Researcher: The target is an acyl-CoA dehydrogenase from Sulfolobaceae: MSEEAELIIQSANELSKQLDSTSEEQGIFPRKNLELLAQQGFMGILIPKPYGLELPAKTFVDVVKTIAKASPSTAWLYVTHIASTIALHAFANQQVKEKYMKDLVEGKILIGAAGTESVGGAINAVLNTTAELKGDKYVINGSKTFITGAGELDLYLLISKIQGQQKPGVFLLEKNQVKSGQKFTSLGMKGISWGELIIENAEVPKDYMIIDDAVKFLGVLGRIGMLGVSAIAYGLAEGAFEEALNHVKNRKLGQNTLASFEGVQIYLAEMAAKVEALKQMVYQAAEQSTSLPAILKARIFNTETALEVIDKALRITGGHGFSNALKIEKYYRDVRATMLHFQTLELSKKVLGGLLIA

The starting minibinder is: SEFDDLDDDWKNYLNVMRSANEIFPKVQDLSPETDKKVKKKLEKVLKKYPKFRNLFEGALTSTSALRDLLGAYDNSF

This is the structural model for those sequences.
């Protein structure tokens, strides 16, 4: 591990103590948390030089799981920002990169992706959002749903049909070119501003169409997104395990604690083994993050196994874990979102299954 | 580029999804006749990319499976 990576990990551990996790339960976007991450240089850790630090994927996992333990919604938004920033860097021309990359890396502006519609996303057959080239500008019309950061981000990478072309493209829009629609009240991840975007005659310069092949964009976005989701699931499971362990060791029942009961000890052993397996899966995937089988194995294993760990944490902490006296019920609700990110868990399993039998 | 760094399984998966997108009509336009035409074109794509046939197995036999597959891919945030 590099000296730079060690310093980043230590800084993340210290920063995590400052993150607010209570406001997100009220649906409040965690802007102050994201500003703290930006001030410590975390928005640039994975971004290629000369704009960022170009640190290894395993350092991204270290940071994401640490943030997730403290504020799951902040971790979700951080992964979205990093994945979208990498995609902009990969596909935008030099002029567009020079305009935005410094501010993105410094976290002065926030970015996300907008693909999903009520009729589907990246697939042209289900997309209704359209971009028409008129002179030197594209005019874009449509709507998006289930968008992370709707109404709260500065930039959106929007997937749209391009009139006259078979493949949808990706367009960079600024916040004043979109309107926020309805926001969803969700089971978990309540701070991410999950909602609708409405695009009405948005005009963007011709070179703000950053790529005319949205599928390439989704490949780049998906690599970082699925690695990040796997790290979030690990962080939530680790957090739930640590909180449960601390609770049962300190919960007095007469002369004993909950930890003295053999059934509790058995559950703790099961959780500890699974938390270690979650760790090994996501760090192995970080070392192999361009491998579809490796990413899918981590995404599938971590989402399901984190839920099992958190469920066991609920069982051994009783009413305290079921209530907001501990963070465990919140981890339970928040981990369920990891089954939906970028592609459904079921689709991930089908893709991996096909690779195995081919 | 970051796309070029993805392994062959990644690139082939993405190519299959792109090809499916080019073949499938709008969801609201699906019909039994459209499904037969779509299924025939999809078989040609899946001969090129046999590792991903199972993603479309239901779609090769059912109209609702075609629609569900399109929706499942598009649930990204």
């Amino acid at each position: 591990m590099s000296e730079e990576a060690e310093l980043i990990i230590q800084s993340a551990n210290e920063l995590s103590k400052q993150l607010d996790s209570t406001s997100e339960e009220q649906g409040i976007f965690p802007r102050k948390n994201l500003e703290l991450l930006a001030q410590q240089g975390f928005m640039g850790i994975l971004i290629p030089k000369p704009y960022g630090l170009e640190l290894p994927a395993k350092t991204f996992v270290d940071v994401v799981k640490t943030i997730a333990k403290a504020s799951p919604s902040t971790a979700w938004l951080y992964v979205t920002h990093i994945a979208s920033t990498i995609a902009l860097h990969a596909f935008a021309n030099q002029q567009v990169k020079e305009k935005y990359m410094k501010d993105l890396v410094e976290g002065k502006i926030l970015i996300g992706a907008a693909g999903t519609e009520s009729v589907g996303g990246a697939i042209n057959a289900v997309l209704n959002t359209t971009a028409e080239l008129k002179g030197d500008k594209y005019v874009i019309n449509g709507s998006k749903t289930f968008i992370t950061g709707a109404g709260e981000l500065d930039l959106y990478l929007l997937i749209s049909k391009i009139q006259g072309q078979q493949k949808p493209g990706v367009f960079l829009l600024e916040k004043n070119q979109v309107k926020s629609g309805q926001k969803f009240t969700s089971l978990g991840m309540k701070g991410i501003s999950w909602g609708e975007l409405i695009i009405e005659n948005a005009e963007v310069p011709k070179d703000y169409m950053i790529i005319d092949d949205a599928v390439k964009f989704l490949g780049v976005l998906g690599r970082i997104g699925m690695l990040g989701v796997s790290a979030i699931a690990y962080g939530l499971a680790e957090g739930a395990f640590e909180e449960a362990l601390n609770h049962v060791k300190n919960r007095k029942l007469g002369q004993n604690t909950l930890a003295s009961f053999e059934g509790v000890q058995i559950y703790l052993a099961e959780m500890a083994a699974k938390v270690e397996a979650l760790k090994q899966m996501v760090y192995q995937a970080a070392e192999q993050s361009t491998s579809l089988p490796a990413i899918l194995k981590a995404r599938i294993f971590n989402t399901e196994t984190a839920l099992e760990v958190i469920d066991k944490a609920l069982r051994i902490t009783g009413g305290h874990g079921f209530s907001n006296a501990l963070k465990i019920e919140k981890y339970y609700r928040d981990v369920r979102a990891t089954m939906l990110h970028f592609q459904t868990l079921e689709l991930s399993k089908k893709v991996l299954g096909g690779l195995l039998i081919a | 580029s970051e796309f070029d760094d993805l392994d062959d399984d990644w690139k082939n998966y993405l190519n299959v999804m792109r090809s499916a997108n080019e073949i499938f009509p709008k969801v609201q336009d699906l019909s039994p006749e459209t499904d037969k035409k779509v299924k025939k074109k999809l078989e040609k794509v899946l001969k090129k990319y046999p590792k991903f046939r199972n993603l479309f197995e239901g779609a090769l036999t059912s109209t609702s499976a075609l629609r569900d597959l399109l929706g499942a891919y598009d649930n990204s945030f």

Modeller: All structures and binding outcomes here are computed predictions, not measurements.

Researcher: Quick sanity check on the binder mutations F3->D, W10->M and N75->Y: gain, loss, or wash?

Modeller: A large predicted loss. In the starting design, W10 nestles among target residues including R223, M226, L292 and I295, while F3 rests on the target's K216 and N75 makes little contact. The variant has no reliable pose. Losing the broad tryptophan ring is a plausible cause, but the mutations can't be separated.

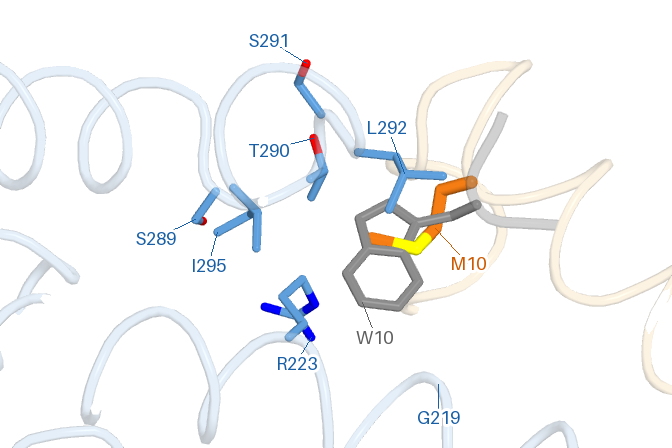
W10->M beside target R223, L292 and I295, with the old side chain gray, the new one orange and target residues blue. Each close-up shows one of several predicted models, with close polar atoms joined by dashes; a bond that most other predictions lack is treated as absent in the text.

Researcher: Any binding benefit from E2->D, Y13->Q and F24->L?

Modeller: None. The set is a major predicted liability. E2 lies against target I86, A90 and V220, and F24 against target A125. Y13 touches target L292 and V351 and hydrogen bonds to Q343. The smaller replacements may fall short of these partners, though their placement is too uncertain to tell.

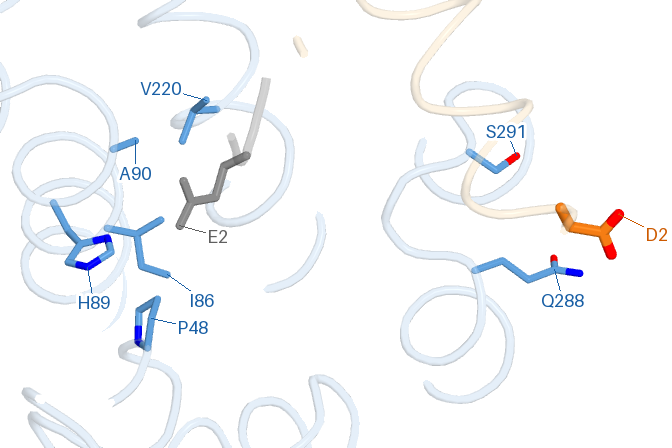
E2->D, overlaid on the earlier pose, near target I86, A90 and V220.

Researcher: Would R18->K with L70->F be a step backward?

Modeller: No, the prediction is more like standing still. Lysine keeps arginine's salt bridge to target D213, though it sits near the target's similarly charged K167. F70 gains contact with target I123 while the binder's Y73 loses it, so the changes may cancel. The starting design remains the current lead.

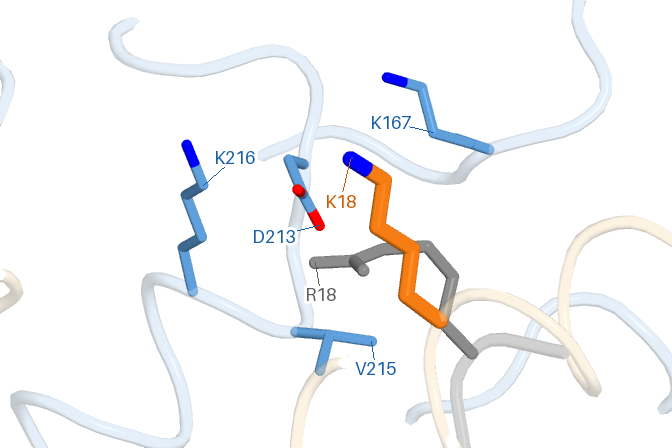
R18->K beside target K167, D213 and V215.

Researcher: Which better describes the variant with F3->Y, D74->I and F77->L: stronger than the current lead, or weaker?

Modeller: A much stronger binder, as modelled, and it becomes the current lead. The pose shifts. Where F77 leaned on target H341, L77 fits against target L218, L221 and F342, with backbone hydrogen bonding to T116. Position 74 trades hydrogen bonds to target T116 and A122 for packing against V126 and L127. Y3 keeps target K216 and adds F91. Branched aliphatic side chains seem to suit the greasy surfaces around the binder's tail, though the mutations share the credit.

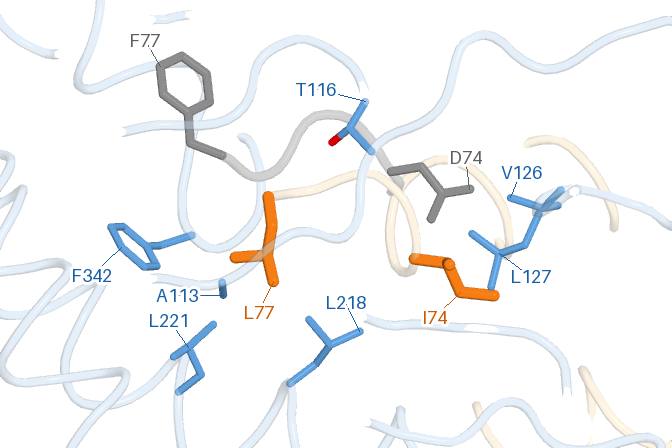
F77->L and D74->I among target V126, L127, L218, L221 and F342.

Researcher: Does E2->H with R18->Y improve binding to the target?

Modeller: No, it makes predicted binding far worse. H2 keeps only target I86, giving up A90, V220 and a hydrogen bond to H89. Y18 reaches target P168 and the backbone of Q166 but forfeits the salt bridge to D213. The new contacts apparently don't repay the losses.

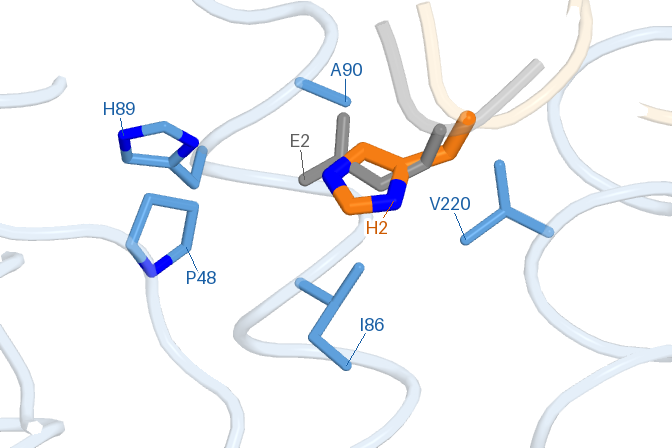
E2->H near target I86, H89, A90 and V220.

Researcher: Gain, loss, or wash for D7->L, L30->F and L77->P?

Modeller: A heavy predicted loss, with no dependable pose. D7 hydrogen bonds to the target backbone at T290 and L292, and L30 touches target I123. Leucine at 7 offers no side-chain hydrogen bonding. Proline at 77 lacks a backbone NH, which could disrupt the tail's attachment to target T116.

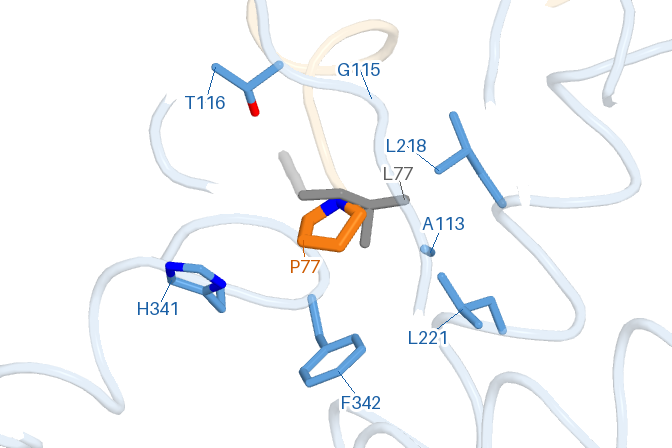
L77->P, overlaid on the earlier pose, near target T116, L218 and F342.

Researcher: Is there any benefit from L14->F with E22->W?

Modeller: None, and binding is expected to fall sharply. F14 keeps leucine's contacts with target V215 and G219 and adds L218 and F342, while position 22 moves from target K167 to Q166. Elsewhere, the binder's E2 and Y73 lose hydrogen bonds to target H89 and V215, respectively. The added bulk may disturb the wider fit.

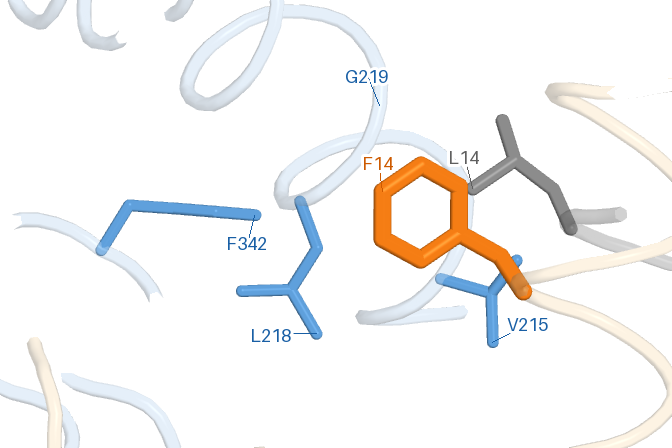
L14->F beside target V215, L218, G219 and F342.

Researcher: Would D5->S, F52->V and Y73->I set this binder back?

Modeller: Yes, predicted binding worsens greatly. D5 only grazes the target, but F52 covers target L355, and Y73 lies against target V215, L218 and L347 while hydrogen bonding to the V215 backbone. The new contacts are uncertain. Isoleucine has neither tyrosine's reach nor its hydroxyl, which may contribute.

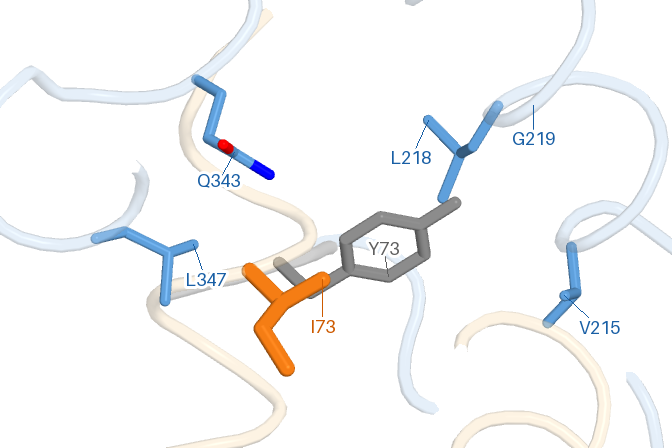
Y73->I near target V215, L218 and L347.

Researcher: Is the variant with D5->S, L55->N and S76->E stronger or weaker than the current lead?

Modeller: Far weaker, by prediction. S5 gains a backbone hydrogen bond to target T290, but N55 swaps leucine's packing on target K350 and V351 for a hydrogen bond to the K350 backbone. E76 touches target L340 and loses serine's backbone pairing with F342. Either exchange could loosen the interface, and the binder's Y13 also loses its bond to target Q343.

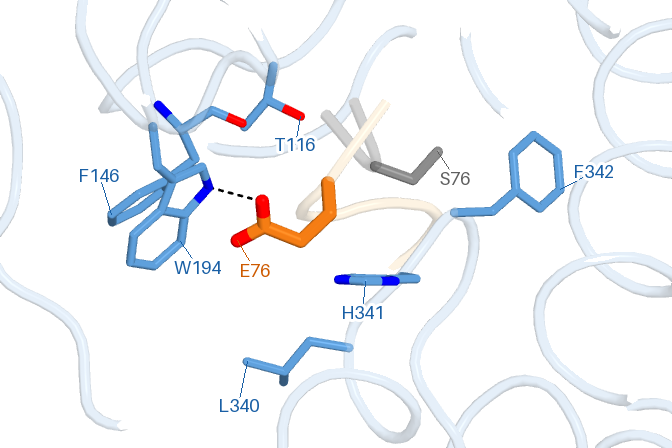
S76->E near target L340, H341 and F342, with the old binder overlaid on the new pose.

Researcher: Does Y3->L with R18->S improve binding?

Modeller: Yes, the prediction improves, and both mutations join the current lead. L3 retains target F91 and K216 and adds V220, a natural partner for leucine. S18 replaces the salt bridge to target D213 with a hydrogen bond and still touches V215, suggesting that a positive charge is dispensable here. The binder's E2 also gains a salt bridge to target R223 while losing its bond to H89.

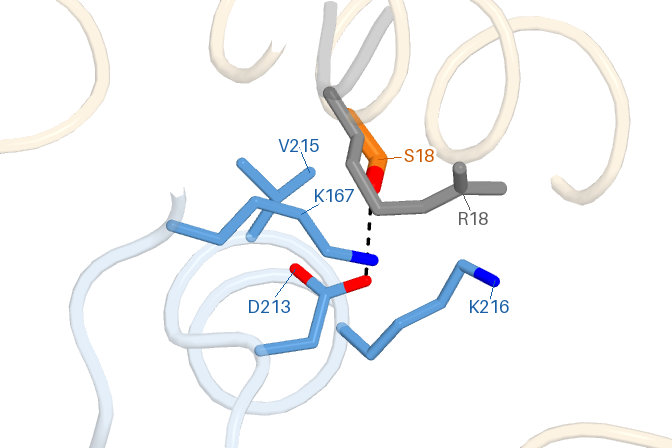
R18->S beside target K167, D213 and V215.

Researcher: Quick check on F24->A with Y73->E: gain, loss, or wash?

Modeller: A predicted loss. F24 packs against target N124 and V126, whereas alanine merely brushes A125. E73 makes a backbone hydrogen bond with target Q343 but abandons tyrosine's contacts with V215, L218 and L347. A carboxylate is probably a poor match for that nonpolar patch, though both lost rings may matter.

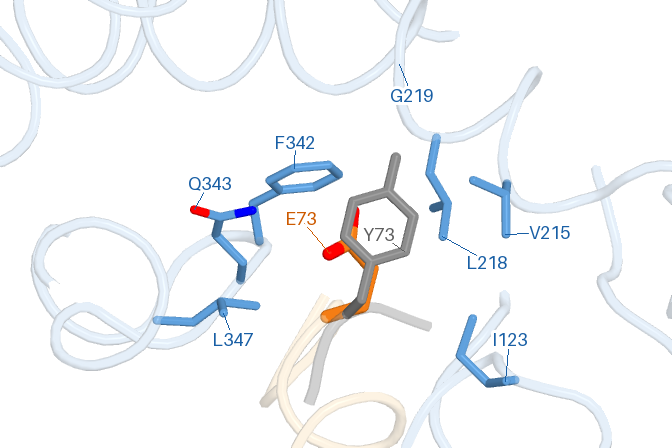
Y73->E among target V215, L218, Q343 and L347.

Researcher: Any binding benefit from D9->A, L70->F and L77->K?

Modeller: None. This step is a severe predicted liability and yields no trustworthy pose. D9 touches target L292, and L70 hardly reaches the target. Since L70->F was part of a neutral pair earlier, I suspect the lysine more: it brings charge to where leucine meets target A113, L218, L221 and F342.

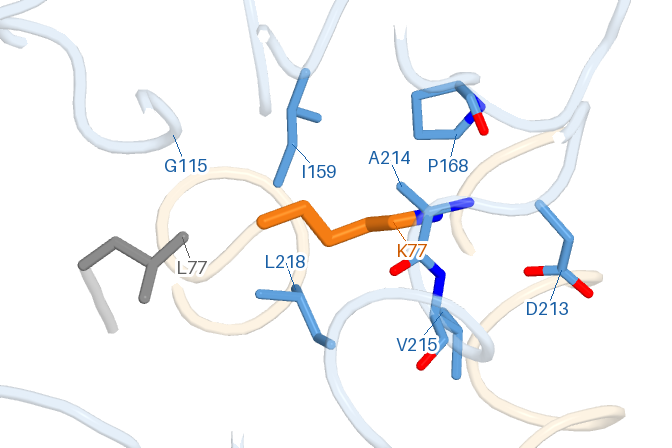
L77->K, overlaid on the earlier pose, near target G115, I159 and L218.

Researcher: Would Y13->E, E22->N and V27->A be a step backward?

Modeller: Yes, a large one in the predictions, and the binder can't be placed with confidence. E22 lies against target Q166 and K167, while V27 only skims target N124. Replacing Y13 again removes the ring that spans target L292, Q343 and V351. That echoes the glutamine variant, though neither step isolates position 13.

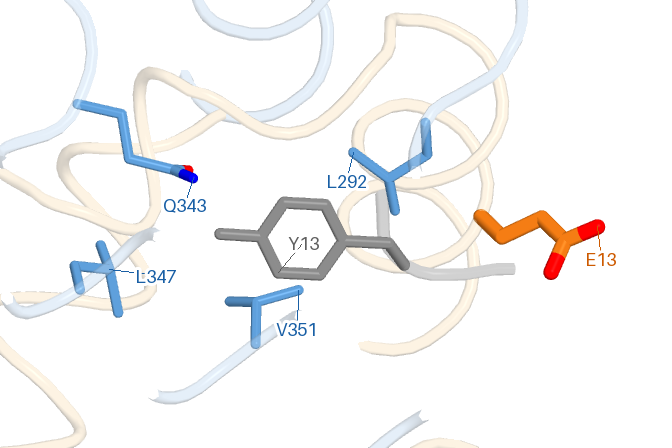
Y13->E, overlaid on the earlier pose, near target L292, Q343 and V351.

Researcher: With N21->F, P25->S and Q28->K, is the binder stronger or weaker than the current lead?

Modeller: Stronger, as computed, and all three are carried forward. N21 scarcely reaches target P168 and V215, whereas F21 packs against both, plausibly burying more nonpolar surface. S25 meets target Q166 where proline made little contact, and removing proline may ease the first helix. K28 loses a backbone hydrogen bond to target N124, but the binder's E22 gains a salt bridge to target K167.

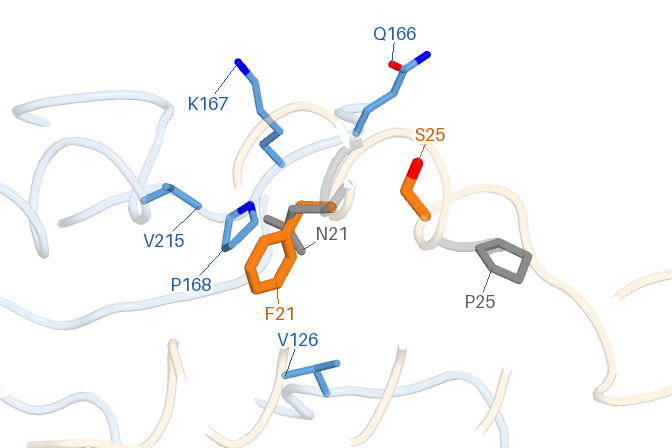
N21->F and P25->S beside target Q166, P168 and V215.

Researcher: Does L3->S with L77->S improve binding?

Modeller: No, it makes predicted binding worse. S3 keeps only faint contact with target F91 and V220. S77 hydrogen bonds to the backbone of target G115 but loses leucine's packing on A113, L218, L221 and F342. Serine seems too small and polar for one or both sites.

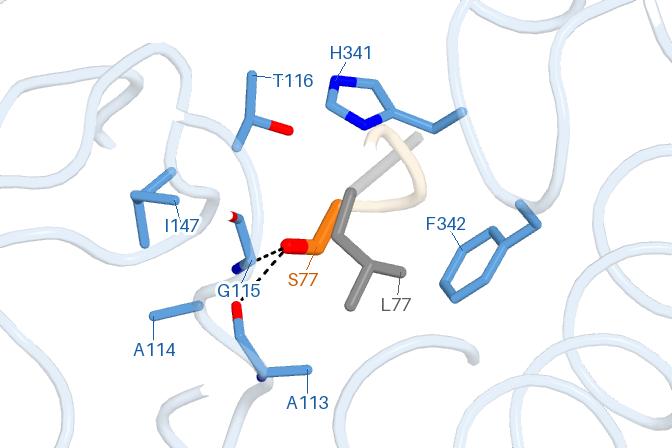
L77->S near target A113, G115, T116 and F342.

Researcher: And L14->Q with M17->I: gain, loss, or wash?

Modeller: A modelled loss. Q14 keeps target V215 and bonds to the K216 backbone, but loses G219. Position 17 touches target V215 either way, so the glutamine looks the likelier cause. Farther off, the binder's E2 loses its salt bridge to target R223, and its Y73 leaves target L347.

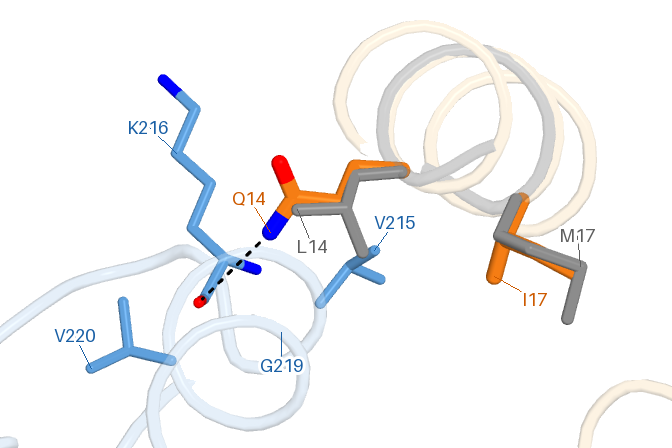
L14->Q and M17->I beside target V215, K216 and G219.

Researcher: Which design ranks best overall?

Modeller: The one carrying F3->L, R18->S, N21->F, P25->S, Q28->K, D74->I and F77->L. It is predicted to bind far better than the start, with a confidently modelled interface: SELDDLDDDWKNYLNVMSSAFEIFSKVKDLSPETDKKVKKKLEKVLKKYPKFRNLFEGALTSTSALRDLLGAYINSL

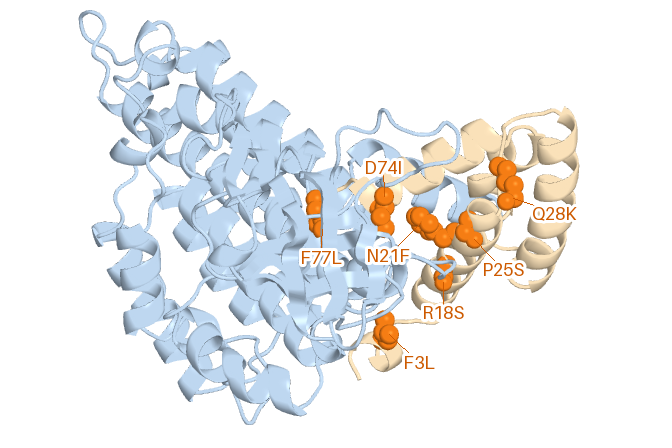
The final complex, with the target pale blue, the binder pale orange and side chains that differ from the start as orange spheres.

Researcher: What does this target want from a binder?

Modeller: The predictions favor well-fitted hydrophobic side chains bordered by polar contacts, although grouped mutations make each position's role an inference. At the binder's tail, they favor leucine at 77 against target L218, L221 and F342, isoleucine at 74 against target V126 and L127, and tyrosine at 73 against target V215, L218 and L347. Along the first helix, they favor aromatic W10 and Y13 around target L292, with L14 and F21 on target V215. Leucine at 3 suits target F91 and V220.

Among polar contacts, they favor the binder's E2 facing target R223, its D7 bonding to the target's T290 to L292 loop, a small hydrogen-bonding residue at 18 facing target D213, and backbone bonds from the tail to target T116 and F342.

They argue against charge, serine or proline at 77, removing the rings at 10, 13 or 73, and making 14 bulkier or polar. A new hydrogen bond is not expected to compensate when it costs well-matched hydrophobic packing.